A nanobody on the surface of TusB, variant by variant

The surface that the nanobody covered on TusB, a protein from Enterobacterales, consisted mainly of a strand, the loop leading into it and a nearby acidic patch. All structures and binding outcomes described here were predicted by computation, and none was measured in a laboratory.

Target sequence: MLYTVSRSPYQDDFNAMLGLISDTDDVLLIQNGVLLGINENRYLIELLRTGAGIYALEADIAARGLIEQISNRVQVIDYKGFVNLTVKHKQNFAW

Starting nanobody: QVQLQESGGGLVQPGGSLRLSCAASGTLFSSVNMGWYRQAPGKERELVASIAYSGKLEYAESVEGRFTISRDNVKNTLYLQMNSLKPEDTAMYYCRDFFNKSWGQGTQVTVSS

Folding the sequences together gives this model.
């Protein structure tokens, strides 16, 4: 499953999302969702513990001035990488 | 089919140095974030150092100032220079490709008097 996150969830929504994610899934951070991928974000640690691949769209990071704050454990991708992730998974879920 | 092959581990005295290498194939190396993890017996695998595609560096506090991660995008090789080695650094060291979620087979580092 590819989980696409476009905004920071509230705590209850975040816990529900974590309960669905496994190490065979990927998480794509876009728009304001890229804020989940910055260093020191408490939710990032929990997201990384799922074993899922964590990806963030370069354009959204750059537009928000976050290039230096994104964790190295979050892979930054361009639009081609975004398309490749959506093709890799049979199912996509917008959170 | 990403392949990661670590090398350069071995037995070394406390205070000594080692340089680990990770040869990568089957990936667009210059576009991926890479890292070194280690796992001591009975412990969880932990991040030691990472280097982003941009060259941005991150280190675990326990190794900062002693270890240096680097990459050679021409040779598709990730490096870890380990100086001032301590017995606590004894572990299996693994190369990680964050984009492809790939691991190497590991190389053993043993620091012992």
């Amino acid at each position: 499953m590819l989980y696409t996150v476009s905004r920071s969830p509230y705590q209850d929504d975040f816990n529900a999302m974590l309960g669905l994610i496994s190490d065979t899934d990927d998480v794509l951070l876009i728009q304001n969702g890229v804020l989940l991928g910055i260093n020191e974000n408490r939710y990032l640690i929990e997201l990384l513990r799922t074993g899922a691949g964590i990806y963030a769209l370069e354009a959204d990071i750059a537009a928000r001035g976050l290039i230096e704050q994104i964790s190295n454990r979050v892979q930054v991708i361009d639009y081609k990488g975004f398309v490749n992730l959506t093709v890799k998974h049979k199912q996509n879920f917008a959170w | 089919q990403v392949q990661l092959q670590e090398s350069g581990g071995g037995l070394v005295q406390p205070g000594g140095s080692l340089r680990l290498s990770c040869a990568a194939s089957g990936t667009l190396f210059s576009s991926v974030n890479m890292g070194w993890y280690r796992q001591a017996p009975g412990k969880e695998r932990e991040l030691v150092a990472s280097i982003a595609y941009s060259g941005k560096l991150e280190y675990a506090e326990s190794v900062e100032g002693r270890f240096t991660i680097s990459r050679d995008n021409v040779k598709n090789t990730l490096y870890l220079q380990m100086n001032s080695l301590k017995p606590e650094d004894t572990a299996m060291y693994y190369c990680r490709d964050f984009f492809n979620k790939s691991w190497g087979q590991g190389t053993q580092v043993t620091v012992s008097s």

Numbering is sequential along each chain, with no antibody scheme. In the binder's first binding loop, CDR1, S31 and N33 made backbone hydrogen bonds to target Q75, and N33 also bonded to the backbone of target N72 and V74. In CDR2, binder S50, K56 and E58 gathered around target N72, while binder Y53 lay against target V76. Binder L47, from the framework, and F98, from CDR3, both rested on target R73. Further along CDR3, F99 met target Y55 and Q75, and K101 reached the acidic patch. Both chains had a glutamate numbered 58, so the two need keeping apart.

Each variant was built on, and compared with, the best design so far, called the baseline.

The first variant, N33D with F98P, was predicted to bind far worse. It could not be placed reliably on the target, so only the old contacts offered clues. Aspartate lacks the amide that let N33 donate hydrogen bonds to the target backbone, while proline constrains a loop and has no aromatic ring to lay against target R73. Either replacement could have been responsible.

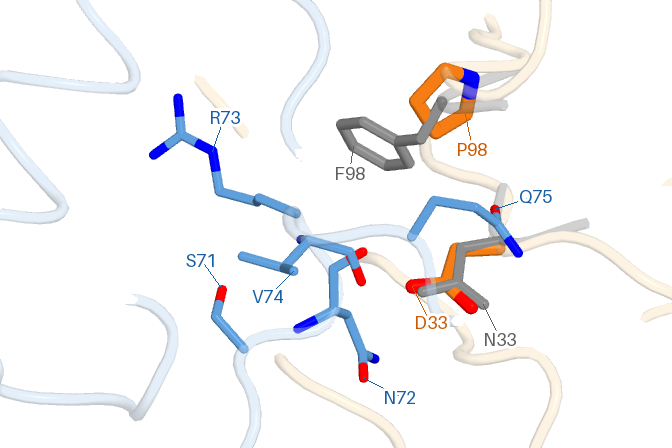
N33D and F98P laid onto the earlier pose, with old side chains gray, new ones orange and target S71 through Q75 blue. The close-ups each come from a single predicted structure, whose polar contacts are dashed; the discussion ignores those that don't recur across predictions.

With S31L and V32I, predicted binding stayed put. Binder position 31 kept its bond to target Q75, as a backbone bond can when the side chain changes, and I32 only grazed Q75, much as valine had. Binder F99 lost its packing against target Y55. The extra hydrophobic bulk brought no evident benefit, and the baseline was retained.

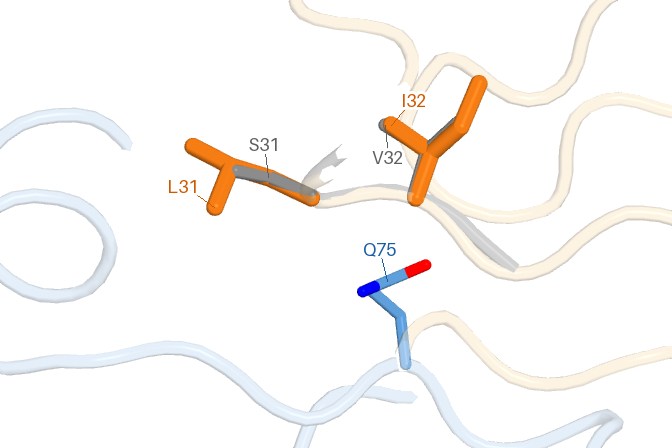
S31L and V32I beside target Q75.

When the binder took on F29V and Y53K, its modelled engagement with the target was impaired. Position 29 had no lasting contact in either form. Lysine at 53 gave up the tyrosine's packing on target V76 and found no steady partner, making it the likelier cause. Binder S31 also lost its bond to target Q75, and K56 its packing on target E68, although N33 gained packing on target N72.

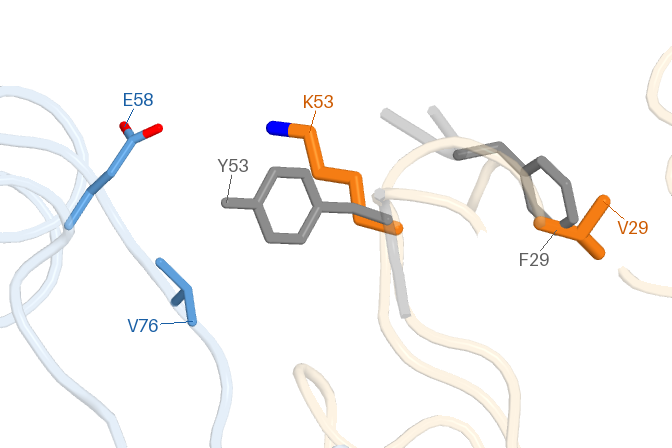
Y53K and F29V, shown with target E58 and V76.

Y53S and F98G together strongly disfavored binding in the prediction, leaving no dependable bound arrangement. Both exchanged an aromatic ring for little or no side chain. The rings had covered target V76 and R73, so lost packing was a plausible explanation, though the cost could not be divided between them.

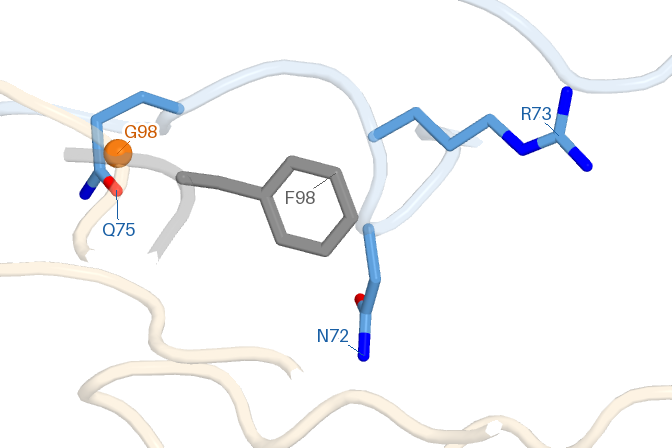
F98G with target N72, R73 and Q75.

The predicted affinity of the L57K and K101W variant sank far below the baseline, and its position on the target was uncertain. Binder L57 had only brushed target N72. K101, however, had formed a salt bridge with target D26 and hydrogen bonds to the backbone of D23 and D25. Tryptophan is bulky and uncharged, and probably could not stand in for that slender, positive side chain.

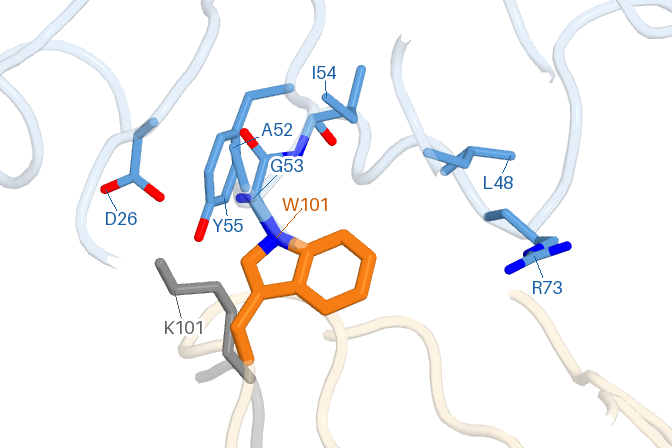
K101W among target residues including D26, G53, Y55 and R73.

As for the F98L and K101F variant, it was computed to bind far worse. No trustworthy complex emerged. Phenylalanine at 101 could offer neither charge nor side-chain hydrogen bonds to the acidic patch. Leucine kept position 98 hydrophobic but lacked the flat face that can stack against an arginine such as target R73, so both replacements may have contributed.

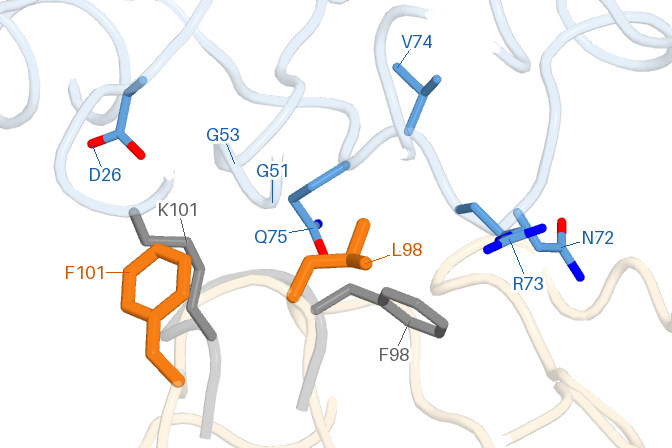
K101F and F98L laid onto the earlier pose, near target D26, G53 and R73.

With S50G and E58S, predicted binding went down. The original binder residues had both packed against and hydrogen bonded to target N72, and binder E58 had also bonded to target N39. The variant sat differently, with G50 just reaching target L20 and S58 resting on target G19. This suggested that the polar contacts around N72 helped to set the binder's position.

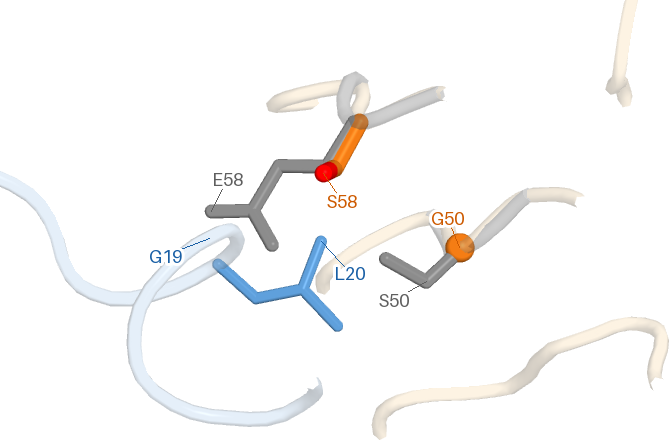
E58S and S50G near target G19 and L20, with the old binder laid onto the new pose.

Once the binder carried E58R and F99M, its expected engagement was severely impaired, and it had no convincing placement. Arginine reversed the charge and lengthened a side chain that had fitted against target N39 and N72. Methionine could in principle keep the backbone bond to target Y55, but exchanged a rigid ring for a flexible chain. Their separate effects remained unknown.

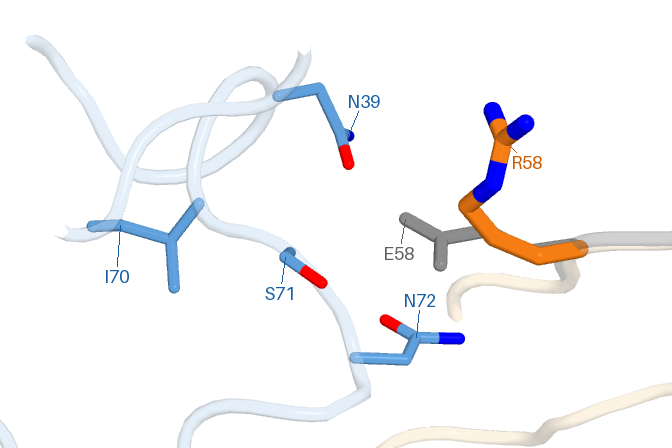
E58R laid onto the earlier pose, with target N39, I70, S71 and N72.

L28T and S31R, both within CDR1, were predicted to favor binding. The contacts did not readily explain why: position 28 still had no steady partner, R31 kept the backbone bond to target Q75, and binder F99 lost its packing on target Y55. A positive side chain near target D78 may have helped, but that was only an inference. Both replacements were carried forward into the new baseline.

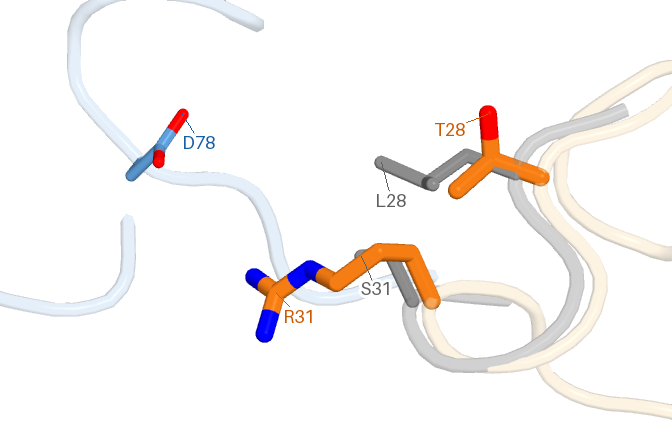
S31R and L28T, shown with target D78.

The computed affinity of the A52Q and K101E variant fell far below that baseline, with no reliable bound structure. Glutamate put a negative charge where lysine had paired with target D26, making repulsion likely. Glutamine also added bulk where the small binder A52 had lightly touched target N72, so the charge reversal could not take all the blame with certainty.

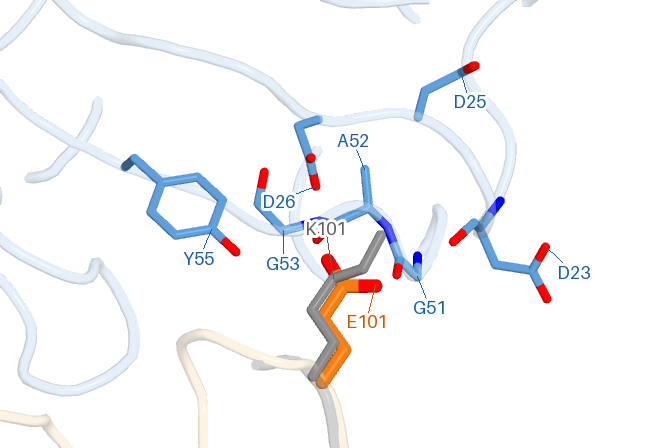
K101E laid onto the earlier pose, near target D23, D25 and D26.

The V32I and F98Y variant was predicted to bind about as well as the baseline. I32 again made only glancing contact with target Q75, and tyrosine lay on target R73 as phenylalanine had, suggesting that either ring could serve. Binder R31 gained a salt bridge with target E58, but without an overall advantage neither replacement was kept.

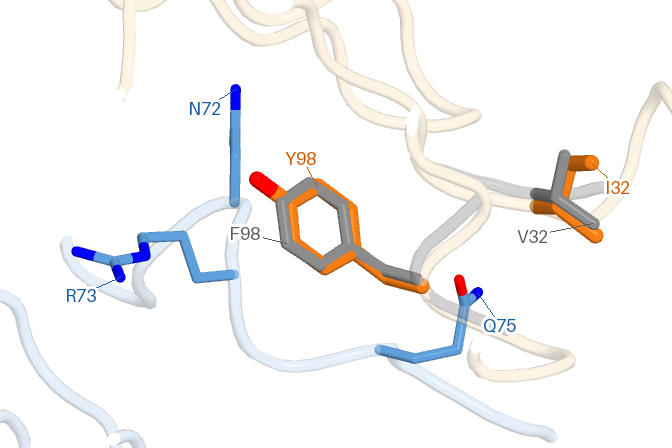
F98Y and V32I with target N72, R73 and Q75.

With V32T and A52L, predicted binding dropped sharply, and the binder could not be positioned with confidence. The original residues had scarcely met target Q75 and N72, so lost contacts explained little. Leucine might have crowded the space beside N72, or the more polar threonine might have disturbed the packing that supported CDR1.

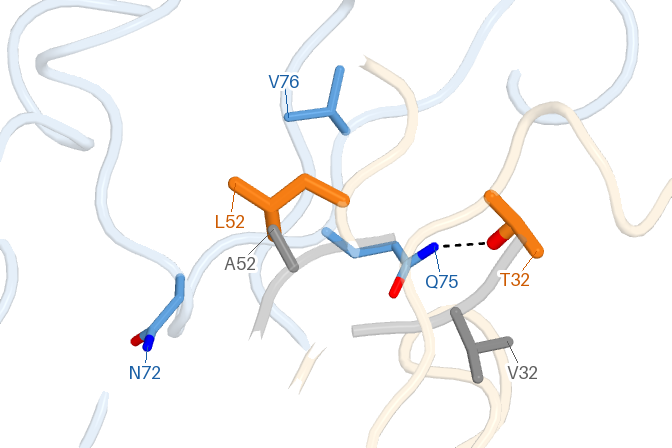
A52L and V32T with target N72, Q75 and V76.

When the binder took on S54T and F99L, its modelled engagement was enhanced. S54 had lacked a steady contact, whereas threonine, with one more methyl group, packed against the hydrophobic target I67. In the baseline, F99 had rested on target Q75 and I77. Leucine rested on Y55 and Q75, kept the backbone bond to Y55 and added one to Q75, perhaps because a smaller side chain let the backbone settle closer. Binder R31 also gained a salt bridge with target E58. Neither replacement could be credited alone, and both entered the baseline.

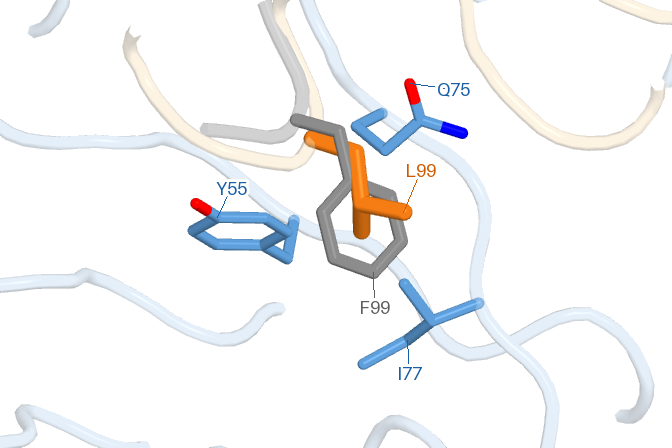
F99L with target Y55, Q75 and I77.

S50V and Y53L, within CDR2, heavily disfavored predicted binding and left the bound arrangement unresolved. Valine lacked the hydroxyl through which S50 had bonded to target N72. In this baseline, binder Y53 both covered target V76 and hydrogen bonded to target E58, and leucine could supply only packing. Each replacement thus removed a polar group that had a partner, a likely source of the loss.

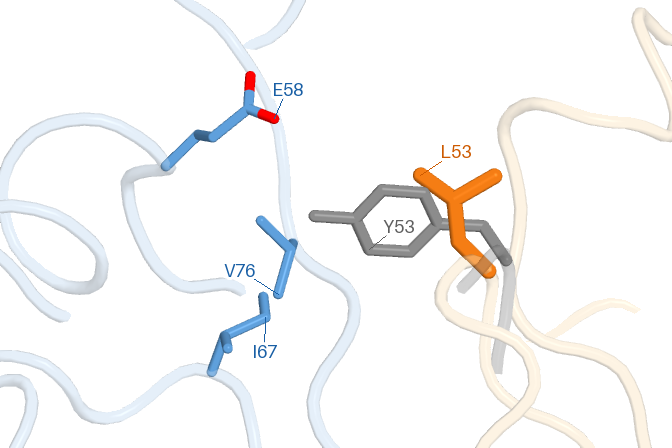
Y53L laid onto the earlier pose, with target E58, I67 and V76.

The expected affinity of the Y53I and E58T variant sank far below the baseline, again without a credible placement. Isoleucine could not reproduce the tyrosine's bond to target E58. On the binder, threonine at 58 was probably too short to span target N39 and N72 as glutamate had.

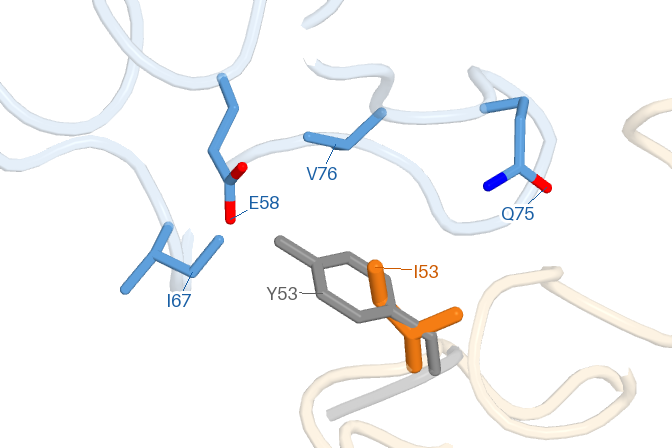
Y53I laid onto the earlier pose, with target E58, I67, Q75 and V76.

The A52Y and Y53V variant was computed to bind far worse, and no new contacts could be trusted. Moving the tyrosine one position earlier apparently did not preserve its role against target E58 and V76. This was also the third larger residue at binder position 52 to accompany a steep loss, consistent with limited room there, although each had come with another replacement.

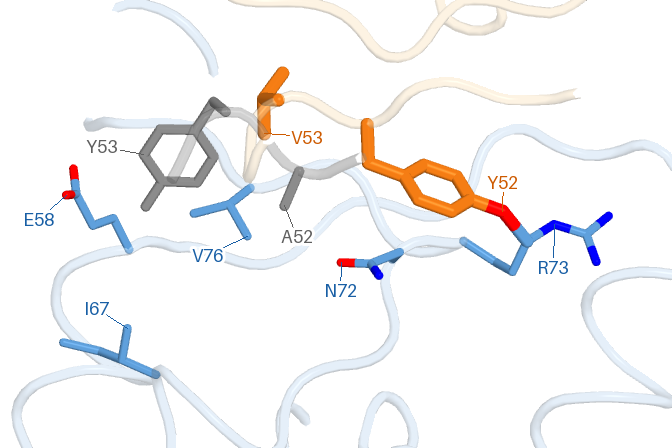
A52Y and Y53V with target E58, I67, N72, R73 and V76.

With R31Y and F98N, predicted binding went down steeply. Y31 kept the backbone bond to target Q75 but lost the arginine's salt bridges with target E58 and D78. N98 bonded to the backbone of target N72 instead of packing on R73, which apparently did not compensate. The losses extended to binder S50's packing on target N72, Y53's bond to target E58 and L99's backbone bond to target Q75.

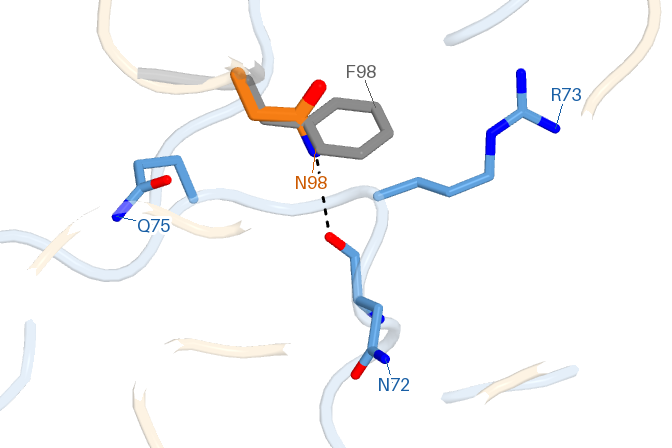
F98N with target N72, R73 and Q75.

Given R31A and Y53G, the binder's predicted engagement was impaired. Alanine retained the backbone bond to target Q75 but neither salt bridge, glycine lost the contacts with target E58 and V76, and binder L99 lost its backbone bond to Q75. The decline was milder than in the preceding variant, which had also lost R31, hinting that the ring at 98 mattered more than the one at 53, though the different residues at 31 blurred the comparison.

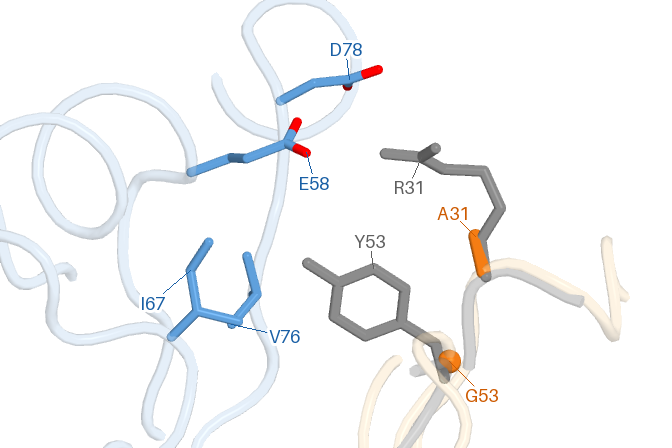
R31A and Y53G with target E58, I67, V76 and D78.

The best design overall carried L28T, S31R, S54T and F99L. It was predicted to bind far better than the starting nanobody, and its interface was modelled with confidence.

Final nanobody: QVQLQESGGGLVQPGGSLRLSCAASGTTFSRVNMGWYRQAPGKERELVASIAYTGKLEYAESVEGRFTISRDNVKNTLYLQMNSLKPEDTAMYYCRDFLNKSWGQGTQVTVSS

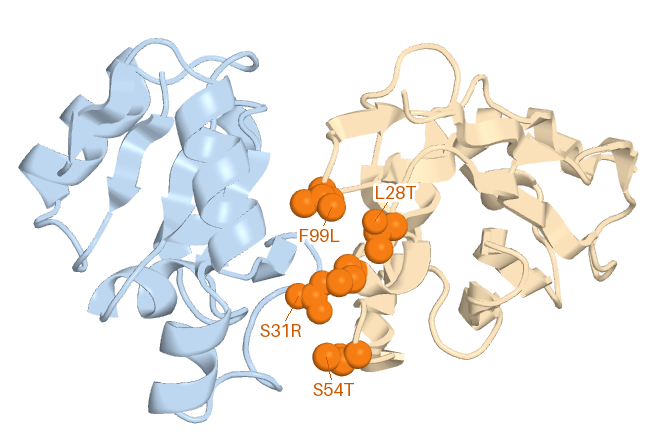
The whole final complex, with the target pale blue, the binder pale orange and side chains that differ from the start as orange spheres.

Since the replacements came in pairs, the lessons for single positions remained inferences. The predictions favored a hydrogen-bonded core in which binder N33, S50, K56 and E58 held target N72 and its neighbors, while positions 31, 33 and 99 made backbone bonds to target Q75. They favored positive charges on either side of that core, with binder R31 facing target E58 and D78, and K101 facing target D26. For packing, they favored binder L47 and a phenylalanine or tyrosine at 98 against target R73, tyrosine at 53 against target V76 and E58, and the combination of T54 against target I67 with L99 against target Y55 and Q75.

The predictions weighed against removing the rings at binder positions 53 and 98, enlarging A52, placing an aromatic or acidic residue at 101, and disturbing the polar side chains around target N72. The designs they preferred kept that core intact and refined the charge and packing at its edges.